# Minibinder contacts on a bacterial anti-sigma factor antagonist

An arginine on a loop stood out at this site, whose other residues all lay in helices. The target was a bacterial anti-sigma factor antagonist, and the binder an 81-residue helical miniprotein. All structures and binding effects described here were computed, not measured.

Target sequence: MLEGGRLGRSAVISPVGEVDMHESPALRETLLAAVADRPAAVVADLAGVTFMDSSGVATLVEAMKAAKAAGVRFSLCSMSGKVRDVFELARLDKFFTLAATRREALGG

Starting binder: SDEEFFELLEKGAKEYYGESFEDFEKYMELAVGILINVYDEEKTKEGLRRFRRNYESVGSKKVEKLFDRLEKAIEKKFKEQ

Binder helix 1 ran past the target's R91, L92 and F95, while helix 2 lay against its S54, A58 and L89. Each design added mutations to the template, the best binder so far, and was compared with it.

## Helix 2 and the target's helical face

Design 1 changed L to Y at position 30 and Y to F at position 39, and was predicted to be deleterious. Binder L30 had rested against target S54, L89 and A90, while loop residue Y39 had grazed target K65. The mutant could not be placed reliably, leaving the cause unresolved.

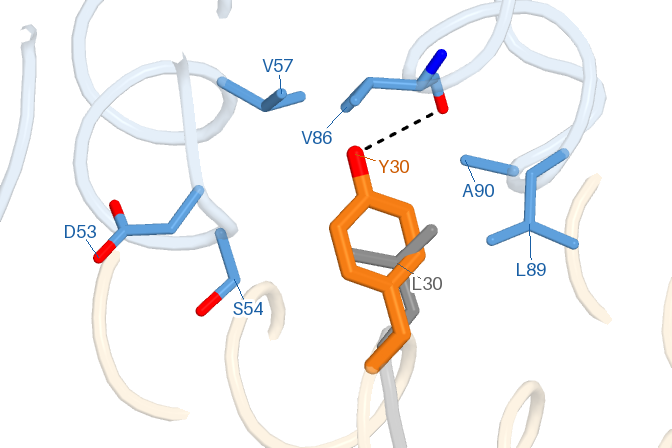
L to Y at position 30 near target S54, V86, L89 and A90, with the old side chain gray, the new one orange and target residues blue. Here and below, any dashes link polar atoms that lie close in one sampled model; some don't hold up in repeat predictions, and the text doesn't count them.

With V to L at position 38 and Y to F at position 55, design 2 strongly outperformed in silico and became the template. Binder V38 had met target A58, V61 and E62; leucine kept A58 and E62. Position 55, in helix 3, stayed off the target, and binder E19 gained a salt bridge to R91. The longer leucine may have fitted better, but the contacts did not explain so large a gain.

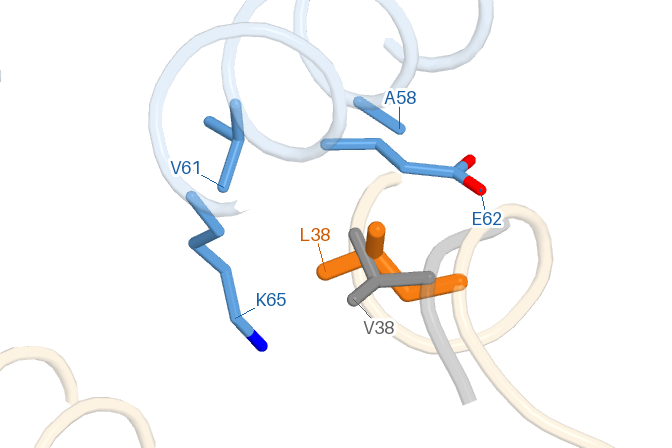
V to L at position 38, beside target A58, V61, E62 and K65.

## Around F95 and L89

Design 3, F to M at position 5 with D to N at position 23, was predicted to diminish binding. In helix 1, the flexible methionine met target F95 where the ring had met V61, and binder D2 lost its salt bridge to K65. Position 23 made no lasting contact either way.

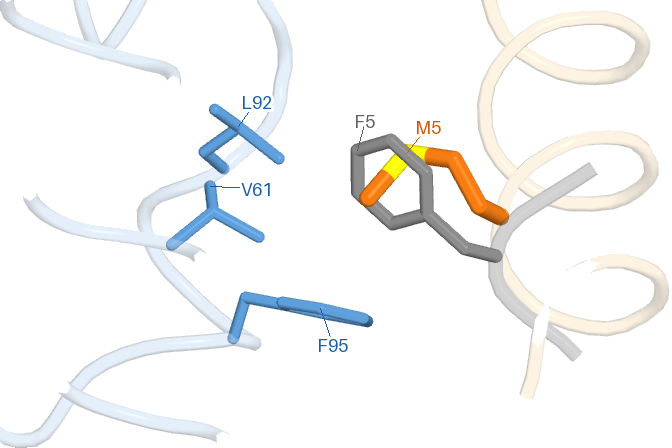
F to M at position 5, with target V61, L92 and F95.

Design 4 combined E to D at position 15 with L to I at position 30, and the modelled interface deteriorated. The shorter acid still paired with target R91. Leucine had reached target S54, V86, L89 and A90, but isoleucine kept only L89, perhaps because it branches closer to the backbone.

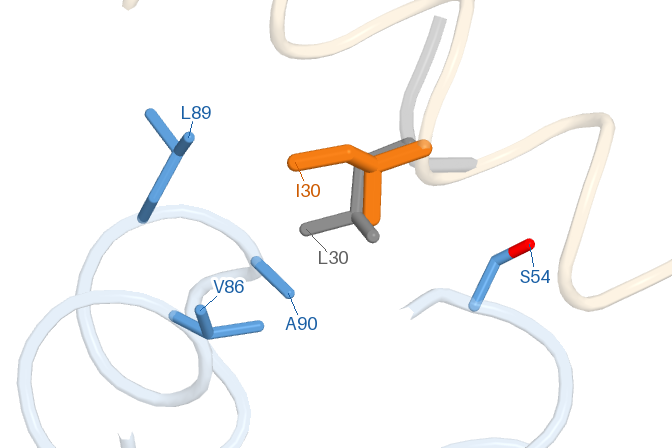
L to I at position 30, with target S54, V86, L89 and A90.

Y to W at position 16 and L to F at position 30, in design 5, were predicted to be neutral together, so the template stayed. In helix 1, tryptophan preserved tyrosine's hydrogen bond to the target's L89 backbone but lost those to E88 and R91. Phenylalanine gave up L89 and added target D53 and V57. Its tolerance suggested that ring size alone did not explain design 1.

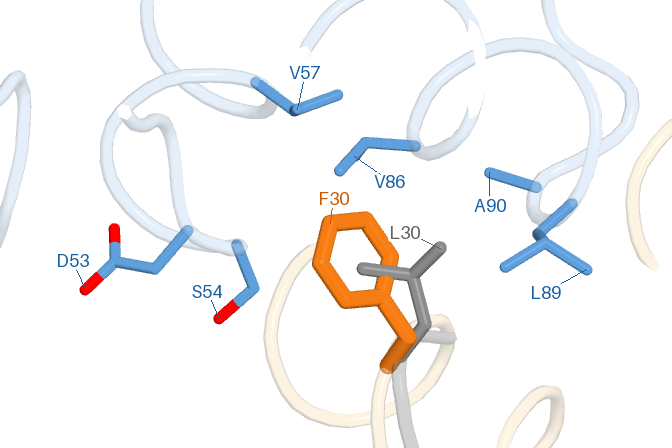
L to F at position 30, among target D53, S54, V57, V86, L89 and A90.

Design 6 introduced F to P at position 5 and Y to Q at position 27, performed about equally in silico, and was set aside. Proline, often tolerated near a helix's start, touched target V61 and F95. Glutamine kept L89 but lost A90. Binder L9 now reached A90 and L92, possibly offsetting lost salt bridges to K65 and R91.

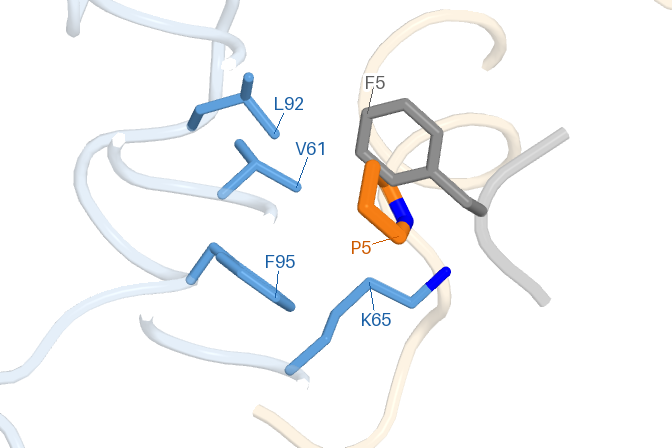
F to P at position 5, near target V61, K65, L92 and F95.

Design 7 paired Y to L at position 16 with I to M at position 34 and was predicted to destabilize the complex. Leucine still touched target R91 but, lacking a hydroxyl, made none of tyrosine's hydrogen bonds. In helix 2, methionine retained isoleucine's partners, target S54, V57 and A58. The lost bonds or the extra flexibility could have been responsible.

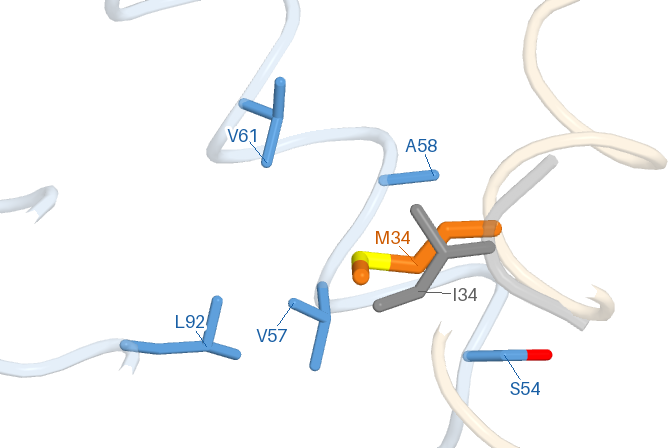
I to M at position 34, facing target S54, V57 and A58.

## The binder's outer surface

D to G at position 23 and E to D at position 64 made up design 8, which was predicted to be neutral and was not kept. These positions, in helices 2 and 4, had no persistent target contact before or after.

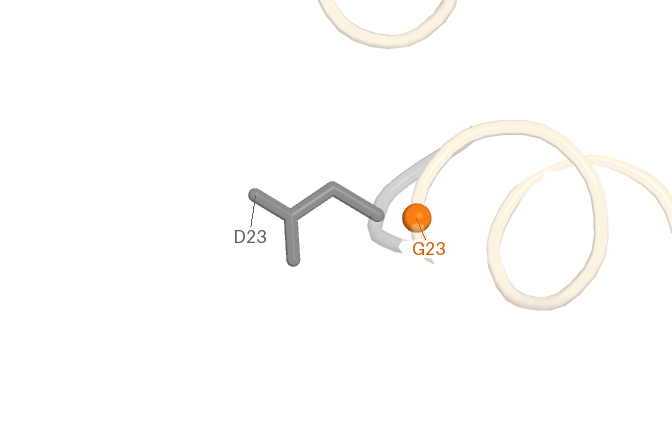
D to G at position 23, with no target residue close enough to draw.

In design 9, K to L at position 14 and S to D at position 60 were predicted to boost binding, and both entered the template. Neither the helix 1 leucine nor the loop aspartate engaged the target, but binder E4 gained a salt bridge to K68. The effect was presumably indirect.

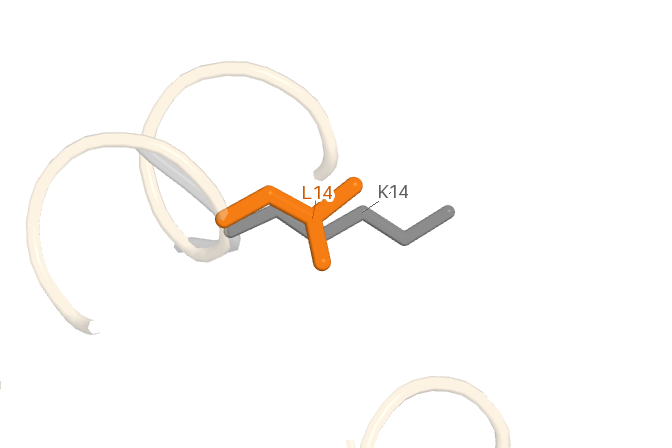
K to L at position 14, with no target residue within drawing range.

## The charged rim and nonpolar centre

Design 10 carried E to K at position 15 and L to A at position 38, and was predicted to be strongly deleterious. Binder E15 had paired with target R91, and L38 had covered A58, V61 and E62. No dependable binding arrangement emerged. Lysine could have repelled the arginine, and alanine could have left the patch uncovered.

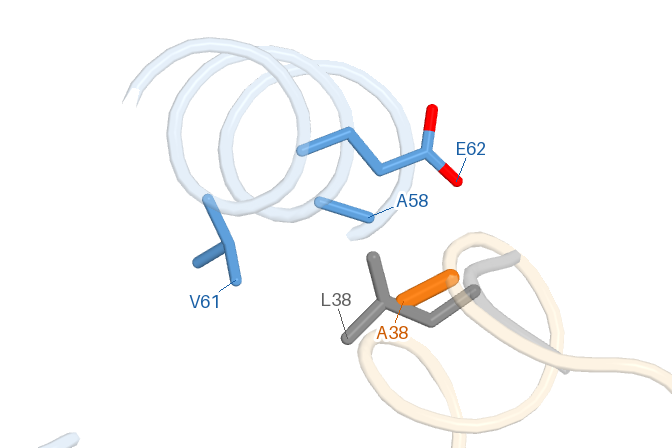
L to A at position 38, opposite target A58, V61 and E62.

Design 11, E to D at position 4 plus L to Y at position 9, underperformed badly in silico. The shorter acid lost the salt bridge to target K68. Leucine had brushed target A90, and tyrosine only skimmed A90 and L92. Binder L8 lost F95 and Y39 lost a hydrogen bond to K65, suggesting that the bulky ring may have displaced helix 1.

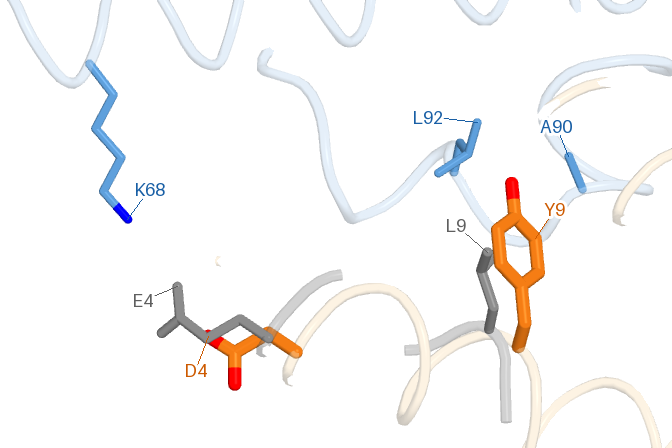
L to Y at position 9 and E to D at position 4, with target K68, A90 and L92.

Design 12 changed L to P at position 8 and K to M at position 77, and the modelled interface deteriorated sharply. Leucine had leaned on target F95, whereas proline merely brushed R91. Lacking a backbone NH, proline probably also distorted helix 1 this far from its start. Position 77, in helix 4, lost a faint contact with target M21.

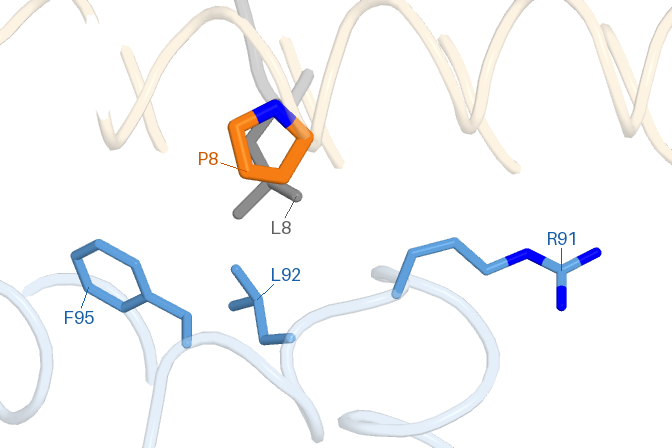
L to P at position 8, near target R91, L92 and F95.

## The L89 backbone and neighbouring patches

Y to A at position 16 and Y to N at position 27, in design 13, were predicted to stabilize the complex and were carried forward. Alanine gave up tyrosine's hydrogen bond to the target's L89 backbone and only grazed R91. Asparagine supplied a bond to that same backbone, where Y27 had simply rested against L89 and A90. This handover may explain why losing Y16 was tolerated here, although design 7 had suffered.

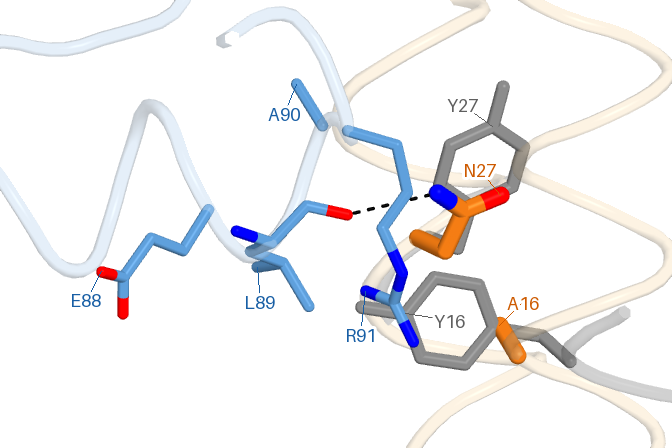
Y to N at position 27 and Y to A at position 16, around target E88, L89, A90 and R91.

Design 14 brought I to V at position 34 and L to K at position 38, and was predicted to diminish binding severely. The original side chains had covered target S54, V57, A58 and V61; the mutant yielded no trustworthy placement. Valine offered less surface, and lysine would have put a charge on a largely nonpolar patch near target K65.

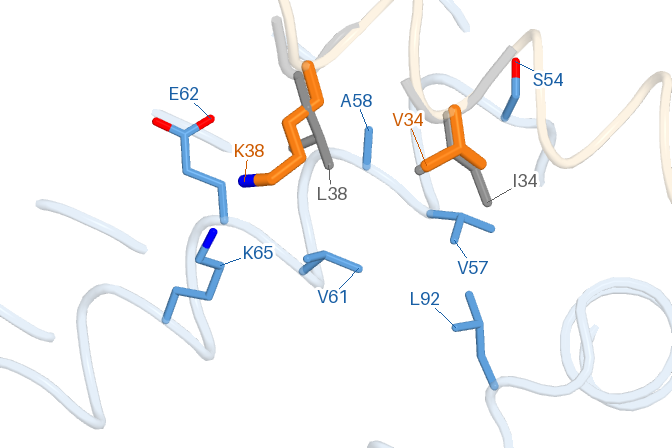
I to V at position 34 and L to K at position 38, along target S54, V57, A58, V61, E62 and K65.

With A to V at position 31 and K to R at position 62, design 15 outperformed in silico and became the template. In helix 2, valine lightly touched target A90, which alanine had not, while the helix 4 arginine stayed off the target. Binder L9 replaced L8 against L92. These small shifts did not clearly account for the gain.

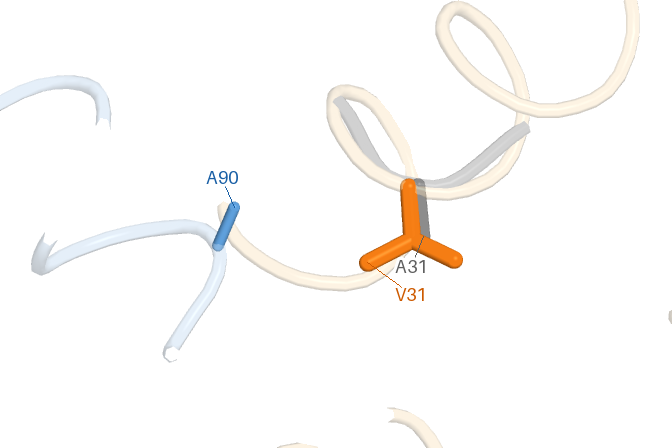
A to V at position 31, next to target A90.

Design 16, F to E at position 5 with A to Y at position 16, was predicted to be deleterious. Glutamate kept target V61, K65 and F95 and formed a salt bridge to K65, but lost L92. The restored tyrosine met target L89 and R91 and hydrogen-bonded to the E88 backbone. These additions may not have repaid the cost of a charge among nonpolar residues.

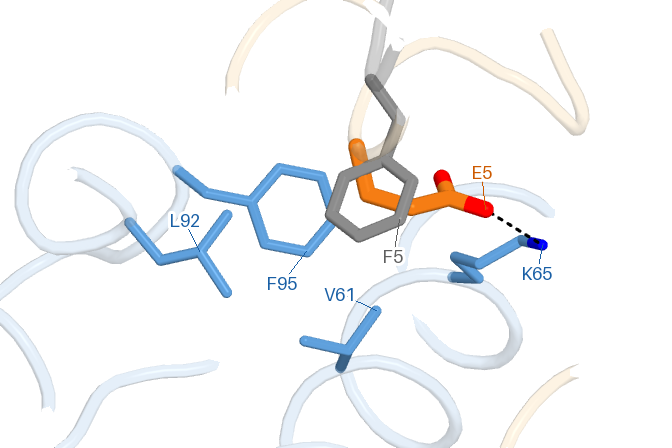
F to E at position 5, among target V61, K65, L92 and F95.

## The whole interface

Design 15 was the best overall, far outperforming the starting binder in silico with a confidently modelled interface.

Final binder: SDEEFFELLEKGALEAYGESFEDFEKNMELVVGILINLYDEEKTKEGLRRFRRNFESVGDKRVEKLFDRLEKAIEKKFKEQ

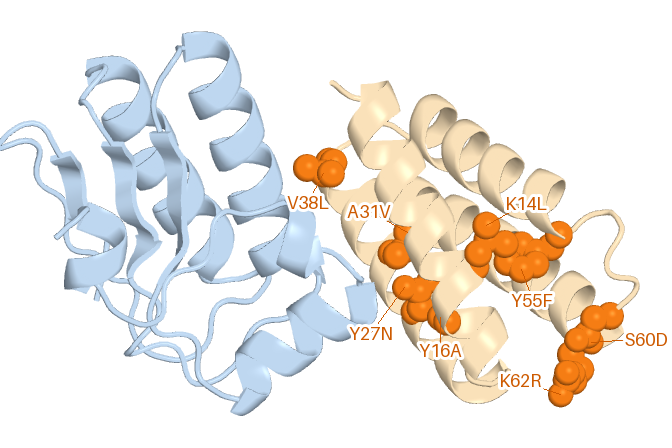
The final complex, with the target pale blue, the binder pale orange and side chains differing from the start as orange spheres.

Mutations always came in pairs, so individual preferences remained inferences. The predictions favored a nonpolar centre on the binder: leucine at 30 against target V86, L89 and A90 (phenylalanine was tolerated), isoleucine at 34 over V57 and A58, and leucine at 38 over A58 and V61. In helix 1, F5, L8 and L9 covered the target's V61, L92 and F95 patch.

Around that centre, they favored binder acids at 2, 4 and 15, facing target K65, K68 and R91, and a hydrogen-bond donor for the L89 backbone, supplied by N27 alongside a small A16.

The predictions disfavored designs with alanine or lysine at 38, valine or methionine at 34, isoleucine or tyrosine at 30, methionine or glutamate at 5, proline at 8, tyrosine at 9 alongside a shortened acid at 4, or a positive charge facing target R91.